# Substitutions in a minibinder against cytochrome c4

Target, cytochrome c4: MNFTSKLFSVPALVFGALLGLQMSASAQDIDAGRVKAQACAACHGATGNSVSAEIPNLAGQSWRYIYVQLKDYQSGRRTNPIMSAMAAPLSREDMINIGTYFEAQPAKPSTFKADPGRIQLGKAKSEETLCAMCHLGGFAGQNEIPKVAGQNYDYIVAQLHAFKTRTRHNDAGNMTSVSQTLSDEDIINLGHYITSLR

Starting minibinder: MEIKLKSKSGEEFILDLKDDEIVVIKNGKPVFKSPYGRGLIPVINPKTKKYIIRGFAGEMLEASEEQYKAIKEHIEKLREKE

Structure prediction before any mutation:
């Protein structure tokens, strides 16, 4: 009678493929990242949703962006007295795993009360300057290009000013060149627009 | 491998695709060294549909589809090494 041997006759190739996928994913460890990210929680929040207007959200951020920023803080390509000190002891594996943990976290909407008129002006400016060519639609980001949708307003404005004045310059000239074309009012309007995105 | 691109203004740049970096060359001189491809961003202009390598100092280097794919694949390989 027919049927009992079929469930046990696909052992090696399917099992080997599943093991291969598991072995490929072993370079990123979300649980190790969760443990290491506990040191970040006082400022960025336990899940990367910051309670301070000046401190960026990390929830839902690209793991590669987080990794590159931690490396840049560690190497001095980006400087901040607190973040440079926090990044200093991290291993390459720590930075990847921290990024992996925060990328997996659900982002909360911004609580900033954006002005509807400034949202419209910011949207128009973003289209004129082709922000979405790099940041993609909805400012979701890609790879080293950050997700900035729903980011804290004060952080967005501070970073655009920092790029414009070159006090932040770890961008290979990409954001600095765009930011130098923006007026102070453009930066405010972009801040209202971008923080209002989900 | 070396790939010749032109900026929007017609200036010529050579991208030297090396094992651990990409070197941007203008007028025979290196003007930017991109460790692991950082700062060179393969994008498609949503209005013109042109293939662009957004590069050093915000340059927009126009590429053929074939050149774009080759550069993008090389950058992806470099990211794996970083």
């Amino acid at each position: 009678m027919n049927f009992t041997s079929k469930l046990f006759s696909v052992p090696a190739l399917v099992f080997g493929a599943l093991l291969g996928l598991q072995m490929s994913a072993s370079a990123q460890d979300i649980d190790a990242g969760r443990v290491k990210a506990q040191a970040c929680a006082a400022c960025h929040g336990a899940t990367g949703n910051s309670v301070s207007a000046e401190i960026p959200n990390l929830a839902g951020q690209s793991w590669r962006y987080i990794y590159v920023q931690l490396k840049d803080y560690q190497s001095g390509r980006r400087t901040n007295p607190i973040m440079s000190a926090m990044a200093a002891p991290l291993s390459r594996e720590d930075m990847i795993n921290i990024g992996t943990y925060f990328e997996a976290q659900p982002a909360k909407p911004s609580t900033f009360k954006a002005d509807p008129g400034r949202i419209q002006l910011g949207k128009a400016k973003s289209e004129e300057t082709l922000c979405a060519m790099c940041h993609l639609g909805g400012f979701a980001g890609q790879n080293e290009i950050p997700k900035v949708a729903g980011q804290n307003y004060d952080y967005i404005v501070a970073q655009l000013h920092a790029f414009k004045t070159r006090t932040r310059h770890n961008d290979a000239g990409n954001m600095t060149s765009v930011s130098q074309t923006l007026s102070d009012e453009d930066i405010i309007n972009l801040g209202h627009y971008i923080t209002s995105l989900r | 491998m070396e790939i010749k691109l032109k900026s929007k203004s017609g200036e010529e740049f050579i991208l030297d695709l090396k094992d651990d970096e990409i070197v941007v060359i203008k007028n025979g001189k290196p003007v930017f060294k991109s460790p692991y491809g950082r700062g060179l961003i393969p994008v498609i202009n949503p209005k013109t549909k042109k293939y662009i390598i957004r590069g050093f100092a915000g340059e927009m280097l126009e590429a053929s589809e074939e050149q774009y794919k080759a550069i993008k694949e090389h950058i992806e390989k470099l990211r794996e090494k970083e």

Every structure and effect described here comes from computational prediction, not measurement.

1. N45H/E82K is computed to be unfavorable relative to the starting design, which remains the incumbent. The binder's C-terminal Glu82 forms a salt bridge with target Arg64 and lies against Tyr67, whereas lysine keeps only a backbone hydrogen bond to target Arg92. A positive charge probably suits this basic patch poorly. The binder's new His45 reaches target Leu130, but neither this nor gains elsewhere rescue the design.

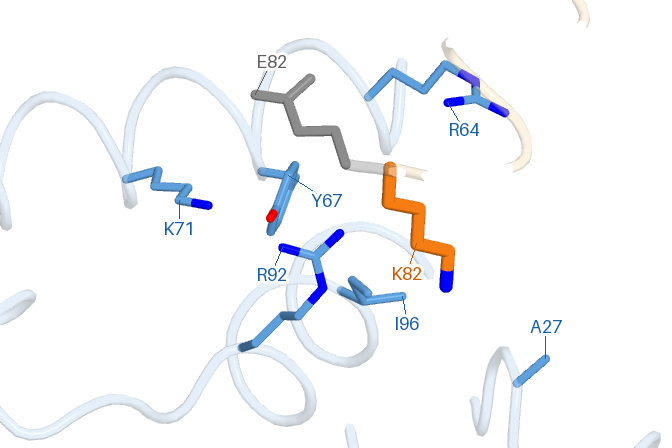
E82K beside target Arg64, Tyr67, Lys71 and Arg92, with the old side chain gray, the new one orange and target residues blue. In every panel, a dashed line is a polar contact in that particular model; a bond that most other predictions lack is treated as absent in the text.

2. With R79Y/E82D, predicted affinity increases, and this design becomes the incumbent. Binder Arg79 pairs with target Glu144 but sits close to the positive Arg64. Tyrosine gives up the salt bridge and removes that likely repulsion, while still resting against target Arg64 and Asn143. The binder's shorter Asp82 pairs with both Arg64 and Lys71 of the target. Further off, binder Gly39 gains a backbone hydrogen bond to target Glu144, and binder Asn45 and Lys47 settle against target Met133 and Leu130, respectively. Either substitution could account for the gain.

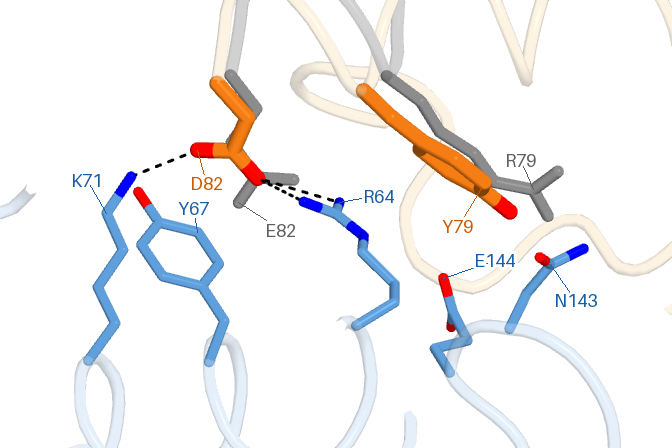
R79Y/E82D among target Arg64, Tyr67, Lys71, Asn143 and Glu144.

3. I44L/F56E is computed to be strongly unfavorable. Binder position 44 stays peripheral, while Glu56 brings a carboxylate against target Ala172, which offers no countercharge. Binder Gly39 loses its hydrogen bond to target Asn174, and binder Arg54 loses its bond to that residue's backbone, suggesting a disturbed fit along this target segment.

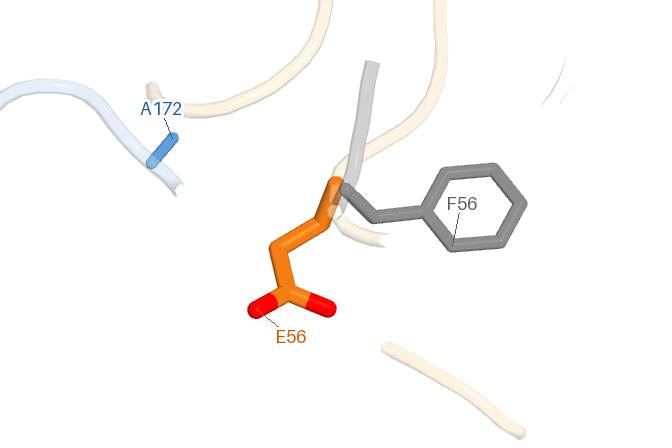
F56E next to target Ala172.

4. G37K/D82Y sharply decreases predicted affinity. The binder can no longer be placed reliably, so any explanation rests on the incumbent's structure. Tyrosine cannot reproduce binder Asp82's salt bridges to target Arg64 and Lys71, and replacing Gly37 may strain the binder's loop.

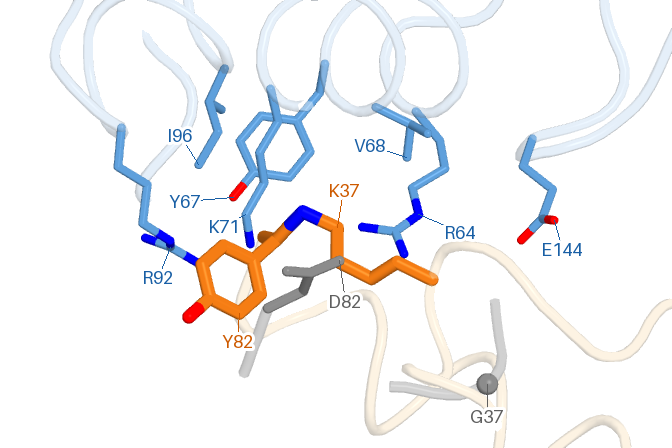
G37K/D82Y laid onto the incumbent's pose, near target Arg64, Tyr67, Lys71 and Glu144.

5. For N45M/P46K, predicted affinity decreases steeply. Binder Met45 still touches target Met133, as asparagine does, but Lys46 abandons the proline's contact with that residue. Binder Lys47 also leaves target Leu130, and binder Arg54 loses its hydrogen bonds to target Asn174. Proline's rigid ring may be what holds this loop against the nonpolar patch.

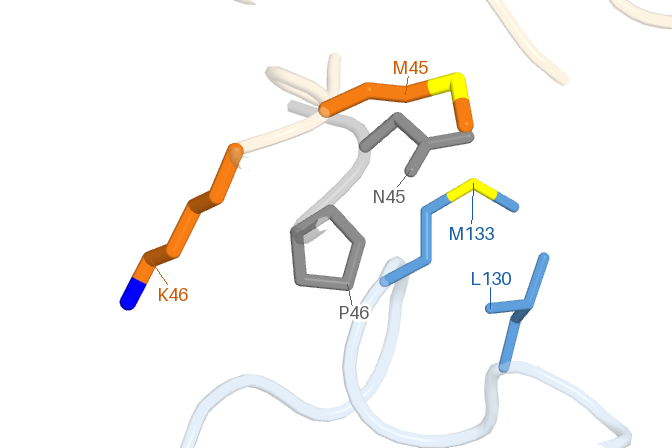
N45M/P46K beside target Leu130 and Met133.

6. E2K/G39F is computed to be highly unfavorable. Binder position 2 makes no lasting contact in either form, which points toward position 39. There, glycine's backbone hydrogen bonds to target Glu144 and Asn174 give way to a phenyl ring lying on target Asn170, Asp171 and Ala172. Binder Arg54 loses hydrogen bonds too, so the added bulk plausibly prevents a close approach.

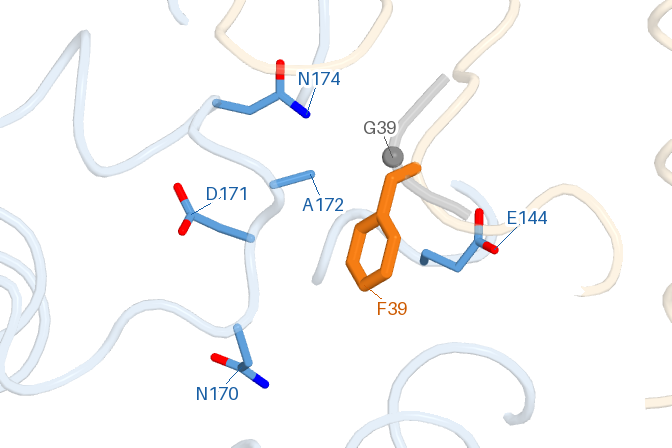
G39F among target Glu144, Asn170, Asp171, Ala172 and Asn174.

7. R54Y/E76V is computed to be favorable, and both substitutions join R79Y/E82D in the new incumbent. Binder Arg54 hydrogen-bonds to target Asn174 and Ser177, whereas tyrosine lies across Met133, Cys134 and Asn174. An aromatic ring is a good partner for sulfur-containing side chains, which may outweigh the lost polar bonds. Binder Ile41 gains contact with target Glu144, while binder Ala57 loses its backbone hydrogen bond to target Ala172. The binder's Val76 makes no persistent contact, so the tyrosine is the likelier contributor, though it is not tested alone.

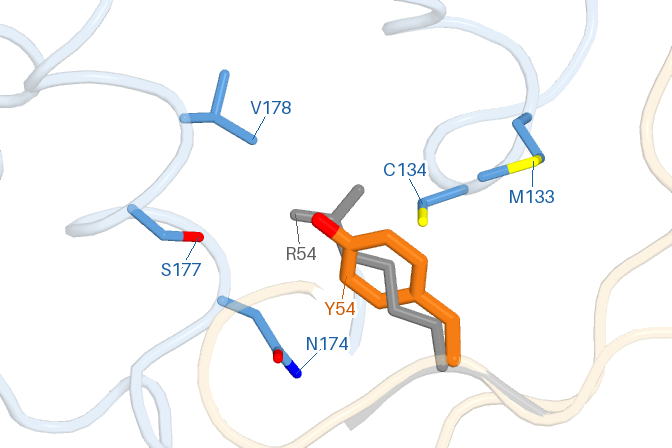
R54Y beside target Met133, Cys134, Asn174 and Ser177.

8. Y36R/R38F brings a large decrease in predicted affinity, with no dependable binding geometry. In the incumbent, binder Arg38 rests on target Val68, pairs with Asp72 and hydrogen-bonds to the backbone of Asn170. Phenylalanine can supply neither polar interaction. Arginine at binder position 36 may also be repelled by target Arg64.

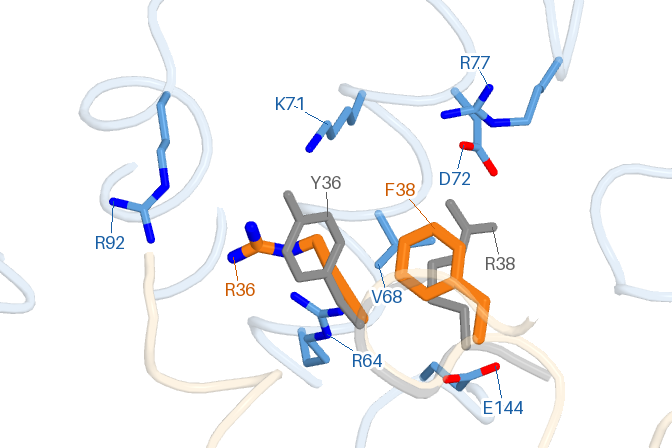
Y36R/R38F laid onto the incumbent's pose, near target Arg64, Val68, Asp72 and Arg77.

9. G55S/Y79R is computed to be strongly unfavorable. Binder Arg79 recovers its salt bridge to target Glu144, but again brings positive charge close to Arg64. Meanwhile, binder Gly39 and Ile41 both lose their hold on target Glu144, so the salt bridge may come at their expense. Binder Ser55, like glycine, only grazes target Asn174, although it could carry a cost within the fold.

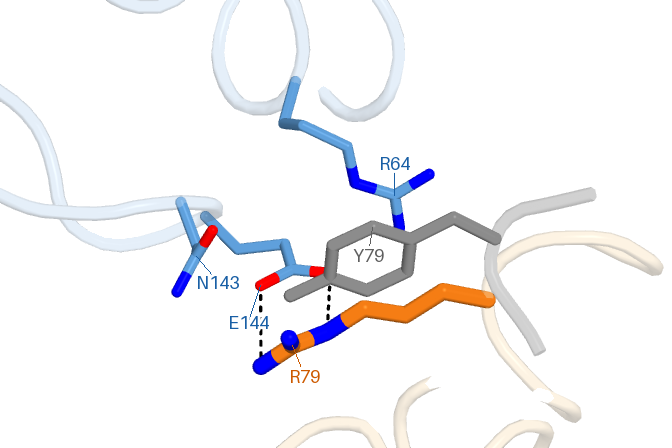
Y79R beside target Arg64, Asn143 and Glu144.

10. With P46M/M60V, predicted affinity decreases greatly. Binder Pro46 and Met60 both lean on target Met133, and neither replacement stays in contact with the target. Binder Val43 also loses target Cys134. Hydrophobicity alone seems insufficient: valine probably lacks the reach at position 60, and methionine the loop-shaping constraint at 46.

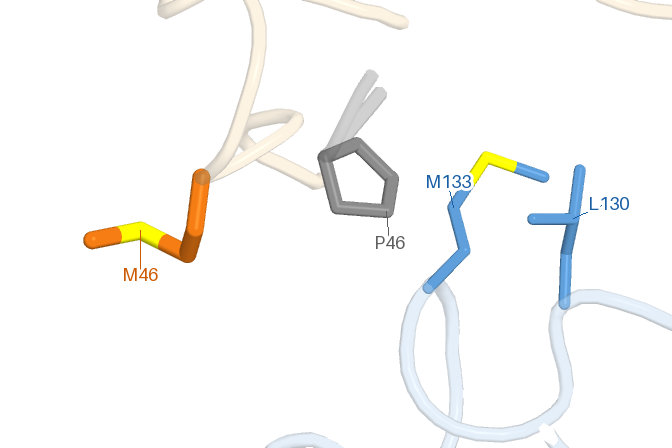
P46M near target Leu130 and Met133.

11. V43K/G55S is computed to be very unfavorable, and the binder's placement becomes uncertain. Binder Val43 sits on target Met133 and Cys134 in the incumbent, so lysine would probably push a charge into a nonpolar contact. G55S, shared with design 9, may also contribute.

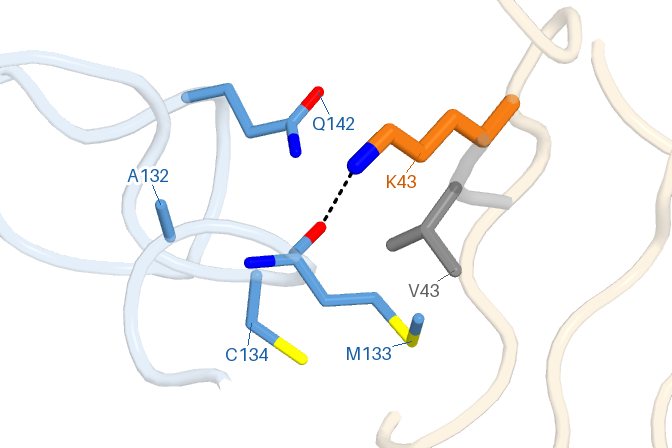
V43K among target Ala132, Met133, Cys134 and Gln142.

12. After R38W/Y54L, predicted affinity decreases sharply, and no trustworthy complex emerges. Like phenylalanine, tryptophan cannot replace binder Arg38's salt bridge to target Asp72. Leucine at binder position 54 may also cover target Met133, Cys134 and Asn174 less well than tyrosine does. The two effects cannot be separated.

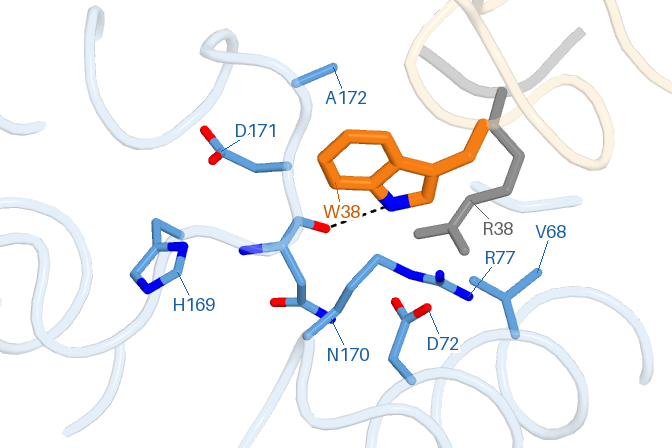
R38W near target Val68, Asp72, Arg77 and Asn170.

13. Y79R/D82E, which restores both starting residues, is computed to be strongly unfavorable. Binder Glu82 keeps salt bridges to target Arg64 and Lys71 but lacks aspartate's packing against Arg64 and Tyr67. As in design 9, binder Arg79 sits near target Arg64 and pairs with Glu144, which loses its contacts with binder Gly39 and Ile41. The recurrence suggests that the arginine drives this rearrangement.

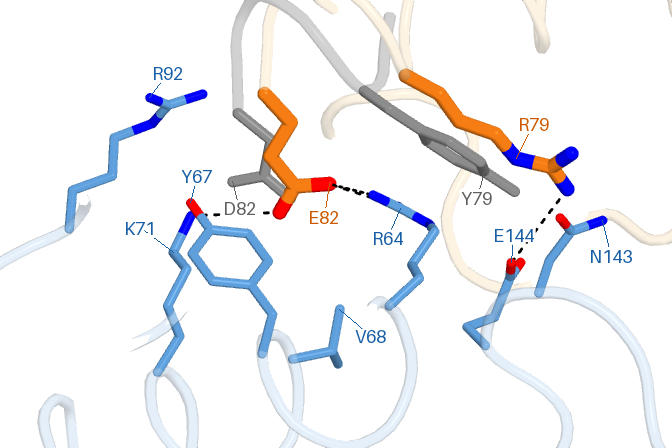
Y79R/D82E among target Arg64, Tyr67, Lys71, Arg92 and Glu144.

14. I41V/K47Y greatly decreases predicted affinity. One carbon smaller than isoleucine, binder Val41 still meets target Ile145 but no longer Glu144, and binder Tyr47 loses the lysine's contact with target Leu130. The backbone hydrogen bond between binder Ala57 and target Ala172 returns, apparently without making up for the lost packing.

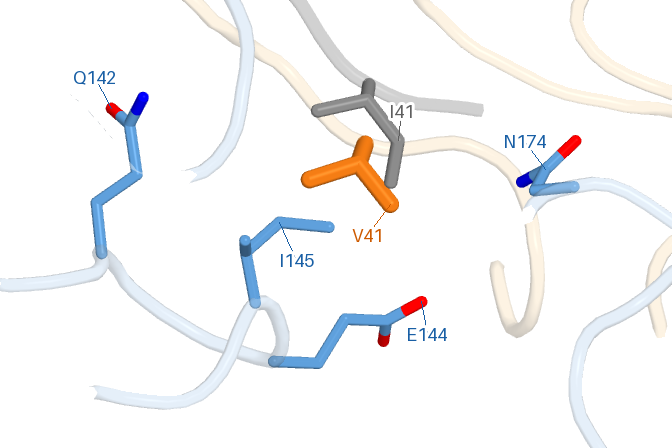
I41V beside target Gln142, Glu144, Ile145 and Asn174.

15. A57K/D82E is computed to be unfavorable. Binder position 57 only brushes the target around Ala172, whether alanine or lysine. Binder Glu82 keeps the salt bridge to target Arg64 but touches Lys71 without pairing with it, perhaps because the longer chain positions its carboxylate less well. The loss is smaller than in design 13, which also carries D82E, suggesting that Y79R causes much of the damage there.

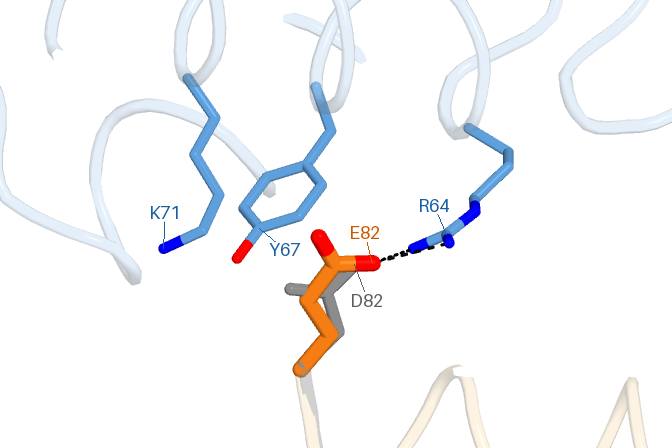
D82E beside target Arg64, Tyr67 and Lys71.

16. For I44L/Y79W, predicted affinity decreases by a wide margin. Binder Trp79 spreads over target Trp63, Arg64, Tyr67, Val68 and Glu144, and binder Leu44 gains a backbone hydrogen bond to target Gln142. However, binder Val43, Pro46 and Lys47 lose target Cys134, Met133 and Leu130, respectively. The larger ring may lever the binder off that patch, though I44L, also present in design 3, could be responsible.

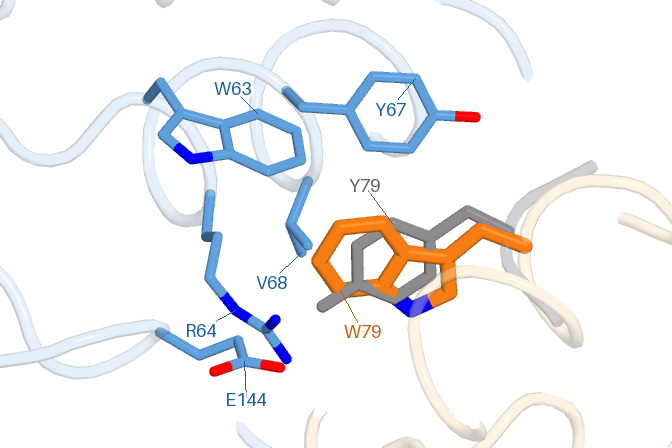
Y79W with the old binder laid onto the new pose, among target Trp63, Arg64, Tyr67, Val68 and Glu144.

Design 7 is the best overall. It carries R54Y/E76V/R79Y/E82D, has a confidently modelled interface, and is computed to be far more favorable than the start.

Final minibinder: MEIKLKSKSGEEFILDLKDDEIVVIKNGKPVFKSPYGRGLIPVINPKTKKYIIYGFAGEMLEASEEQYKAIKEHIVKLYEKD

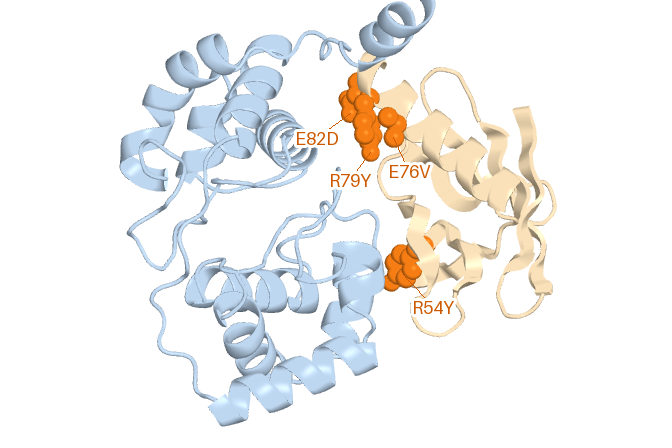
The final complex, with the target pale blue, the binder pale orange and the side chains of R54Y/E76V/R79Y/E82D as orange spheres.

Because substitutions come in pairs, preferences at single positions remain inferences. Over target Leu130, Met133 and Cys134, the predictions favor closely fitted packing from the binder: a compact nonpolar Val43, a rigid Pro46, an aromatic Tyr54 and the long chains of Lys47 and Met60. Around target Glu144, Ile145 and Asn174, they favor binder Gly39 for backbone hydrogen bonds and Ile41 for its reach. At the charged surface, they favor binder Arg38 opposite target Asp72, a neutral binder Tyr79 beside target Arg64, and a short acid, binder Asp82, pairing with target Arg64 and Lys71.

The predictions argue against bulk at binder position 39, aromatics at 38, and positive charge at 43, 46, 79 or 82. An extra salt bridge or a broader ring is not expected to help when established contacts elsewhere are lost in exchange.